# Nanobody substitutions at the helical face of ubiquitin-like protein 4A

A glutamine projects from a helix in the middle of this binding site, surrounded by acidic side chains and small hydrophobic patches. The target is the ubiquitin-like domain of ubiquitin-like protein 4A from Pongo abelii, and the binder is a nanobody.

Target sequence: MQLTVKALQGRECSLQVPEDELVSTLKQLVSEKLNVPVRQQRLLFKGKALADGKRLSDYSIGPNSKLNLVVKPLEK

Starting nanobody: QVQLVESGGALVQPGGSLRLSCAASGFISSNSLMRWYRQAPGKEREWVAYIFSRDNYISYEDSVKGRFTISRDDARNTVYLQMNSLKPEDTAVYYCAKRSIDHGSVSPASWGQGTQVTVSS

Here is the predicted structure of the unmutated complex.
């Protein structure tokens, strides 16, 4: 299924994932496409933060869903 | 095509330790997702731990946090799962899986044959 992930400043990507896929795989795809390390990602769907141990289906994420990415700053 | 072979499964008593190995027949790139899964009889296969080298990121399923450690030896193309403080509910066939990420898509998983872990008094 196709998903859209939108970040701030007009950044977005389209991803192709299985419908029963793990949230952690989605975060890894986002890392590859948007160059945001997984540890800095906060993915949201309809206001809910997605947990690594859950599947996309656990949040009722289906084909053509739009997700929001919040990028956490890292302190060095 | 990469073949995966798990080993190290055994019968152990509760509180015991085991180290599982997943040997790959070829190169494991930094965009590869190496995961351990397990499947108990009559249950769905469940995710246990993964390692994602691109971000140096490791994550564990909640029930194994603090007890299991995933690691990787790139020179040997091998991924390990160190299991400590084993419980009867850890009894399962343990599988290693590999997926590759490319241009916003993920490959089908390559699976090993599995290795049996039995925790019983």
């Amino acid at each position: 299924m196709q998903l859209t992930v939108k970040a701030l400043q007009g950044r977005e990507c389209s991803l192709q994932v299985p419908e029963d896929e793990l949230v952690s795989t989605l975060k890894q795809l986002v890392s590859e496409k948007l160059n945001v390390p997984v540890r800095q990602q906060r993915l949201l769907f309809k206001g809910k933060a997605l947990a690594d141990g859950k599947r996309l289906s656990d949040y009722s994420i289906g084909p053509n869903s739009k997700l929001n990415l919040v990028v956490k700053p890292l302190e060095k | 095509q990469v073949q995966l072979v798990e080993s190290g499964g055994a019968l152990v008593q509760p509180g015991g330790s085991l180290r599982l190995s997943c040997a790959a027949s070829g190169f494991i790139s930094s965009n590869s997702l190496m995961r351990w899964y397990r499947q108990a009889p009559g249950k769905e296969r469940e995710w246990v731990a993964y390692i994602f080298s691109r971000d140096n990121y490791i994550s564990y399923e909640d029930s194994v946090k603090g007890r299991f450690t995933i690691s990787r030896d790139d020179a040997r193309n091998t991924v390990y799962l160190q299991m400590n403080s084993l419980k009867p509910e850890d009894t399962a066939v343990y599988y290693c899986a590999k997926r590759s990420i490319d241009h916003g898509s993920v490959s089908p998983a390559s699976w090993g044959q599995g290795t049996q872990v039995t925790v019983s008094s």

Residues are numbered sequentially along each chain, not by an antibody scheme. All structures and binding changes described here are computational predictions rather than experimental observations.

## CDR1 and the target helix

The first design combines L33N and R35L in CDR1, and predicted binding is essentially unchanged. N33 lies against target Q28 as the leucine does, while L35 gives up the arginine's contact with target L22 and hydrogen bond to T25. New contacts from binder W47, Y50 and S59 to target D52 may compensate. Neither substitution is kept.

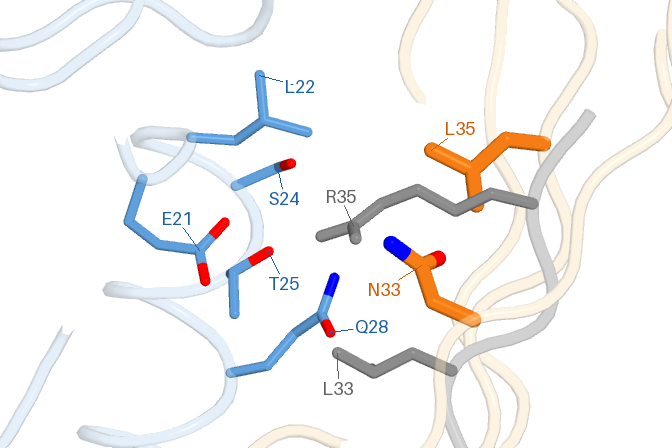
R35L and L33N are shown near target L22, T25 and Q28, with old side chains in gray, new ones in orange and target residues in blue. These views use one predicted model apiece and draw its polar contacts as dashes; only those that persist from model to model count as bonds in the text.

## The acidic residues flanking the site

With S59L in CDR2 and D102R in CDR3, the nanobody is expected to be a much stronger binder. L59 packs against target D52, which the serine only grazes, and R102 removes a negative charge near target E32 while making little contact itself. Binder R35 also trades its hydrogen bond to target T25 for a salt bridge with E21. Better packing and relief of repulsion could both contribute, and this becomes the best design so far.

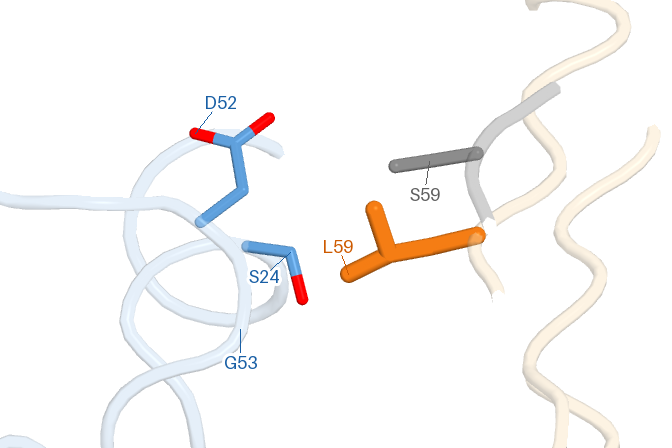
S59L is shown with target S24, D52 and G53.

L59K, made on that new background, comes out far behind in the prediction. Despite its complementary charge, the lysine scarcely meets target D52, and the salt bridge from binder R35 to target E21 disappears. Packing appears to matter more here than charge.

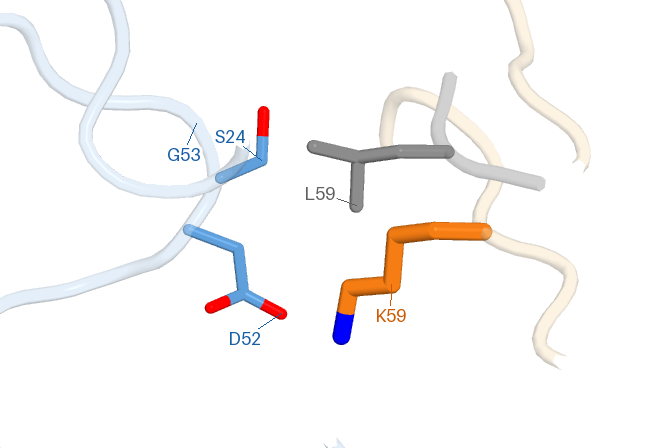
L59K appears beside target S24, D52 and G53.

## CDR3 along the strand edge, and CDR2 across the helix

Pairing R99T with H103G in CDR3 leaves predicted binding about the same. T99 loses the salt bridge to target E21, perhaps tolerably because binder R35 supplies another. The hydrogen bond from position 103 to target E32 uses the backbone and survives as glycine. The pair is not retained.

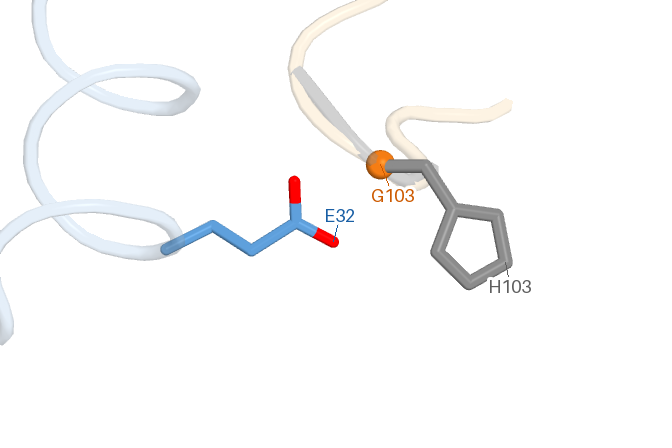
H103G is drawn with target E32.

V106L in CDR3 comes out level in the prediction and is also set aside. Like valine, leucine rests on target P18 and L29. It additionally reaches E21 and T25 but lacks the backbone hydrogen bond to target Q16, so gains and losses may cancel.

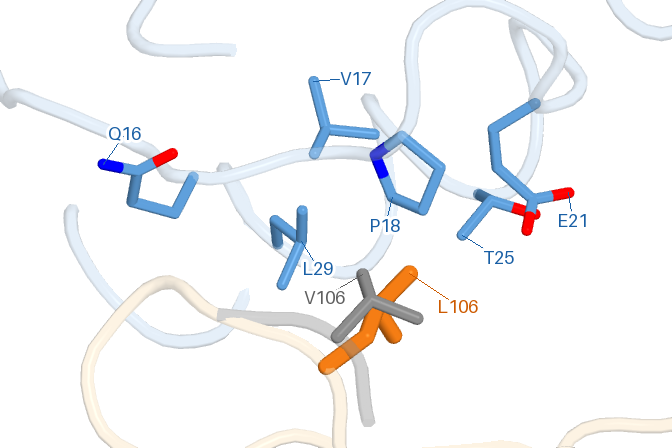
V106L is shown among target Q16, P18, E21, T25 and L29.

When Y57N in CDR2 accompanies V106F, predicted binding is much weaker. No reliable binding geometry emerges, so the new contacts cannot be assessed. The cause could be removal of the tyrosine, which covers target S24 and V38 and hydrogen-bonds to D52, or crowding by phenylalanine near target P18 and L29.

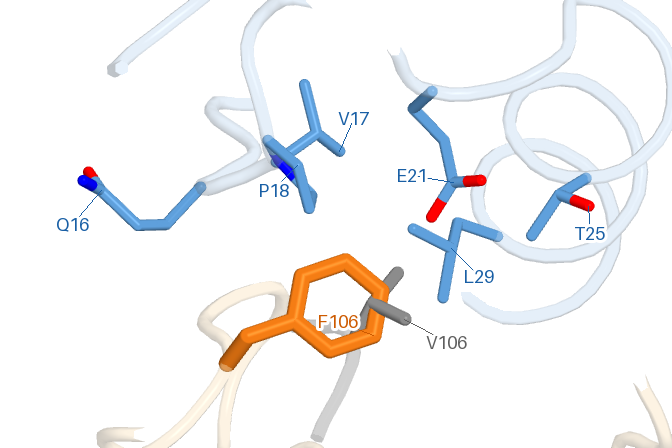
V106F appears with target Q16, P18, E21, T25 and L29.

G104F in CDR3 reduces predicted binding. The glycine backbone hydrogen-bonds to both Q16 on the target strand and E32 on the helix. Phenylalanine keeps the first bond and leans on target K33, but binder positions 103 and 104 both lose their bonds to E32.

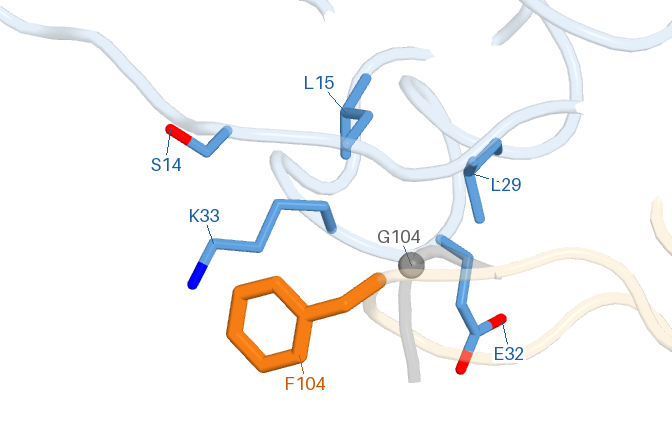
G104F is shown near target L15, E32 and K33.

The G104W design is likewise expected to be a weaker binder than the best design so far. Tryptophan preserves the bond to target Q16 and reaches K33 at the cost of the same backbone bonds to E32. A new salt bridge from binder R54 to E32 apparently does not make up for them.

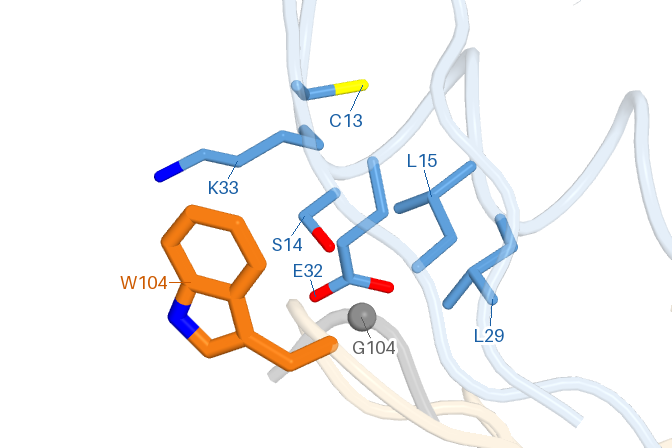
G104W is drawn with target C13, L15, E32 and K33.

Together, D55K and L59R in CDR2 greatly reduce predicted binding, and the nanobody cannot be placed on the target with confidence. The replaced aspartate only brushes target Q28 and S31, whereas the leucine packs against D52. The result resembles that of L59K, although either substitution could be responsible.

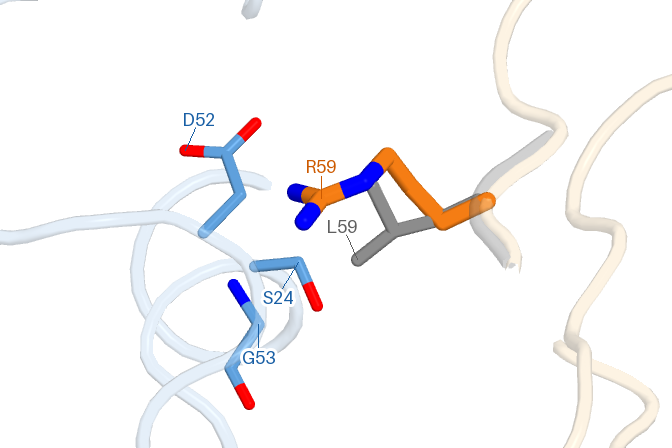
L59R is overlaid on the earlier design's pose, beside target S24, D52 and G53.

G104Q comes out behind in the prediction. The bond to target Q16 persists, but the backbone bonds to E32 are again lost, and binder V106 leaves target L29. Since aromatic and polar replacements share the loss at E32, the loop probably depends on glycine's small size or backbone freedom.

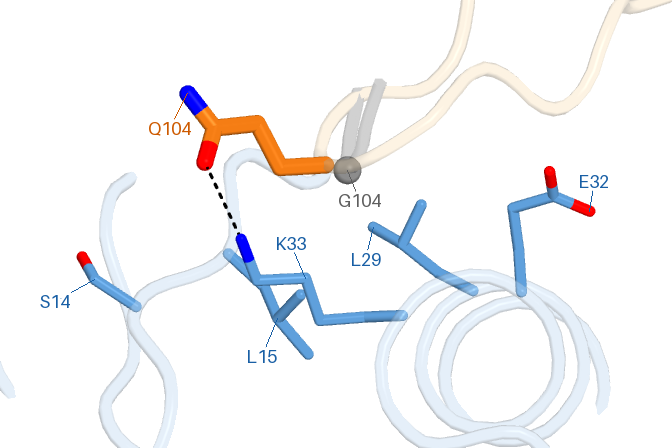
G104Q appears near target L15, L29, E32 and K33.

## The central helix and its neighboring patches

With D55N in CDR2, predicted binding is improved. Where aspartate makes only marginal contact with target Q28 and S31, asparagine hydrogen-bonds to Q28, and binder R54 gains a salt bridge with target E32. The amide may suit this spot because it can donate as well as accept hydrogen bonds and adds no negative charge to an acidic site. This is now the best design so far.

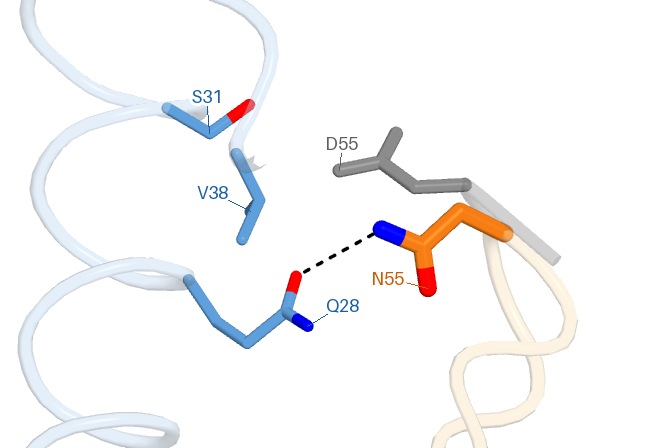
D55N is shown with target Q28, S31 and V38.

Adding V106K in CDR3 makes predicted binding far weaker, with no dependable model of the complex. Valine sits on target P18 and L29, a nonpolar patch where burying a charged amine would probably be costly.

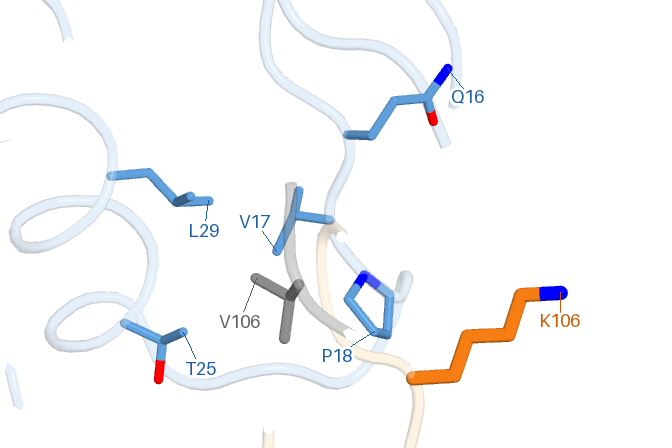
V106K is superimposed on the earlier design's pose, near target Q16, P18, T25 and L29.

Y57V in CDR2 is expected to give a weaker binder. Valine only skims target S24 and Q28, losing the tyrosine's packing on S24 and V38 and its hydrogen bond to D52. It lacks a hydroxyl and seems too short to span these residues.

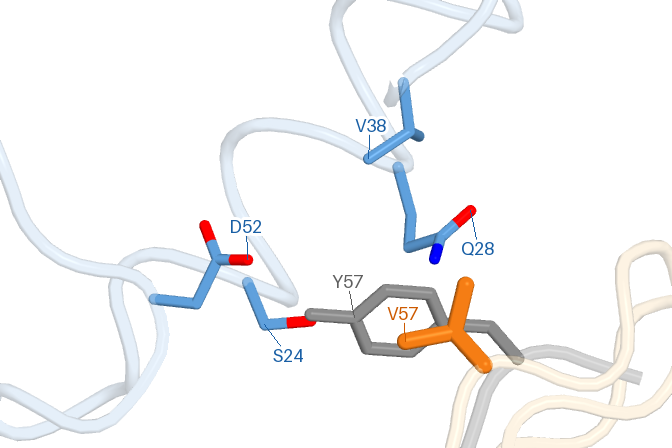
Y57V is drawn among target S24, Q28, V38 and D52.

L33I in CDR1 comes out ahead in the prediction. Leucine by now makes little contact with target E21 and T25, whereas isoleucine packs against T25, plausibly because it branches closer to the backbone. In CDR3, S105 gains contact with target Q16 as V106 loses its backbone bond there. I33 joins N55, L59 and R102 in the best design so far.

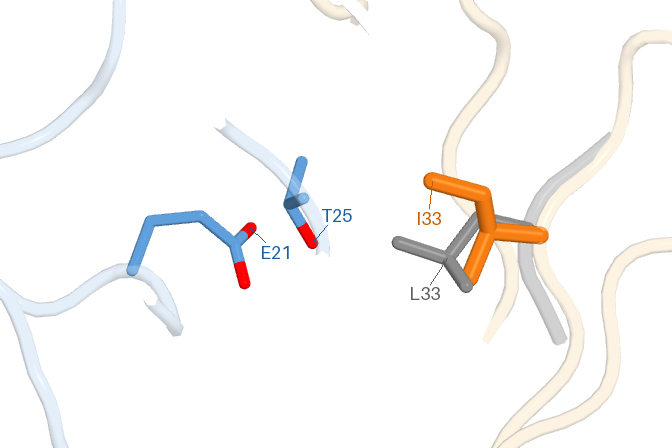
L33I appears beside target E21 and T25.

For Y57L on this background, predicted binding is sharply reduced. Leucine makes only glancing contact with target S24, Q28 and V38 and cannot reproduce the hydrogen bond to D52. As with valine, hydrophobic character alone seems a poor substitute for the tyrosine's ring and hydroxyl.

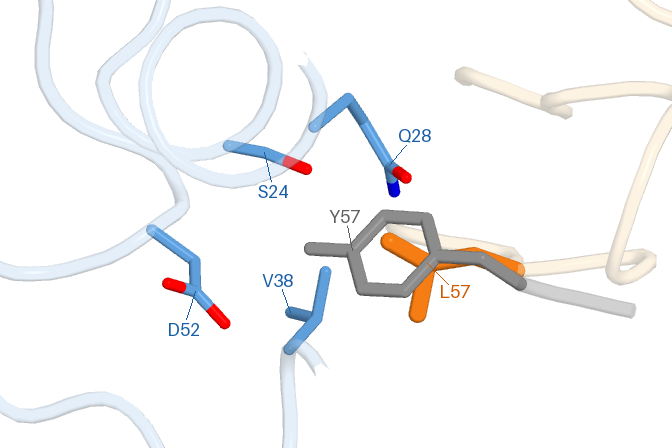
Y57L is shown with target S24, Q28, V38 and D52.

The design carrying N55H in CDR2 and R102K in CDR3 is expected to be a much weaker binder. Histidine loses the hydrogen bond to target Q28, while lysine, like arginine, stays at the fringe of target E32. The contacts point toward position 55, but the two effects are not separated.

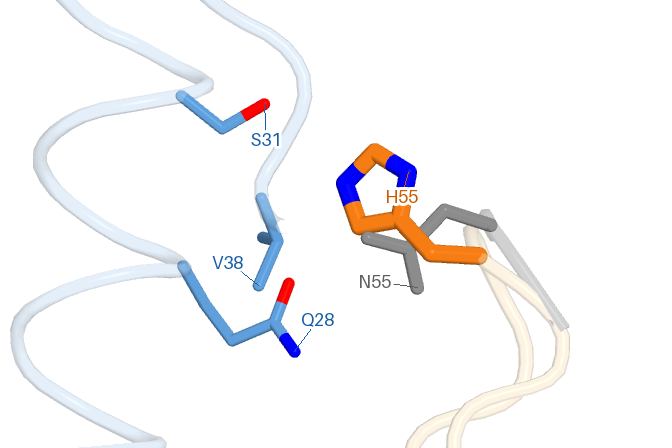
N55H is drawn near target Q28, S31 and V38.

R35Y in CDR1 falls far behind in the prediction. Tyrosine contacts target L22 and hydrogen-bonds to T25 but forfeits the salt bridge with E21. Binder W47 and Y50 also lose hydrogen bonds to target G53 and T25, respectively, although Y50 finds new partners. Both the lost charge and the rearranged neighbors may matter. The tolerated R35L, paired with L33N, replaces an arginine that has no such salt bridge in the starting design.

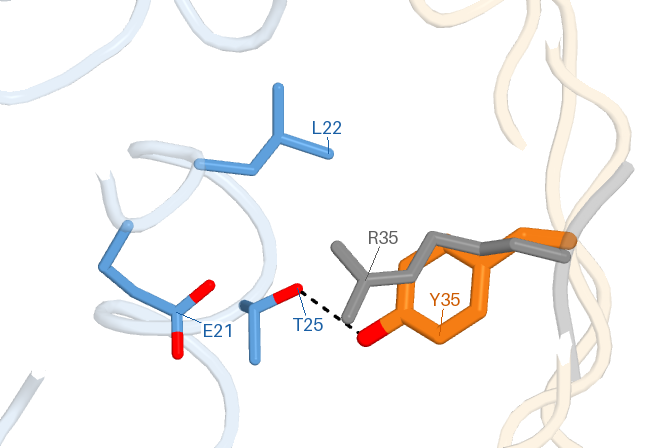
R35Y appears with target E21, L22 and T25.

## The whole interface

The best design overall carries L33I, D55N, S59L and D102R. Its predicted binding is much stronger than that of the starting nanobody, and its interface is modelled with moderate confidence.

Final sequence: QVQLVESGGALVQPGGSLRLSCAASGFISSNSIMRWYRQAPGKEREWVAYIFSRNNYILYEDSVKGRFTISRDDARNTVYLQMNSLKPEDTAVYYCAKRSIRHGSVSPASWGQGTQVTVSS

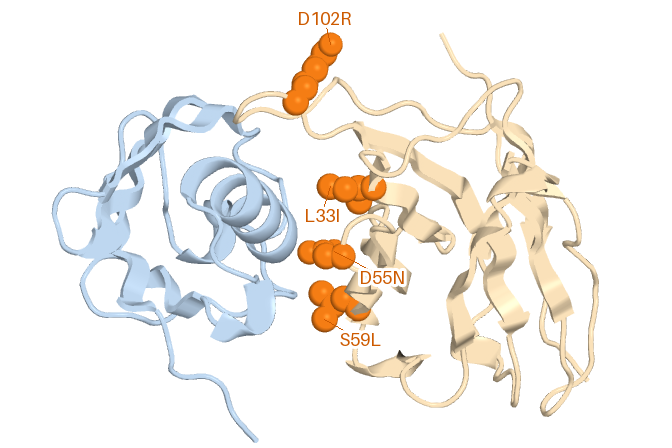
The final complex is shown with the target in pale blue, the binder in pale orange and the side chains that differ from the start as orange spheres.

Along the target helix, the predictions favor isoleucine at binder position 33 against T25 and a neutral amide at 55 bonded to Q28, with binder Y50, F52 and I101 providing further packing. Near target D52, they favor tyrosine at 57 and leucine at 59. Target E21 is met by arginine at 35, while its other partner, binder R99, appears more dispensable. In CDR3, the preference is for glycine at 104, whose backbone links target Q16 and E32, and valine or leucine at 106 over target P18 and L29. Arginine is favored over aspartate at 102, though only as tested together with S59L.

The predictions argue against large side chains at 104, aliphatic replacements at 57, tyrosine at 35 and lysine at 59 or 106. Although the site is acidic, they do not favor adding positive charge at the expense of nonpolar packing.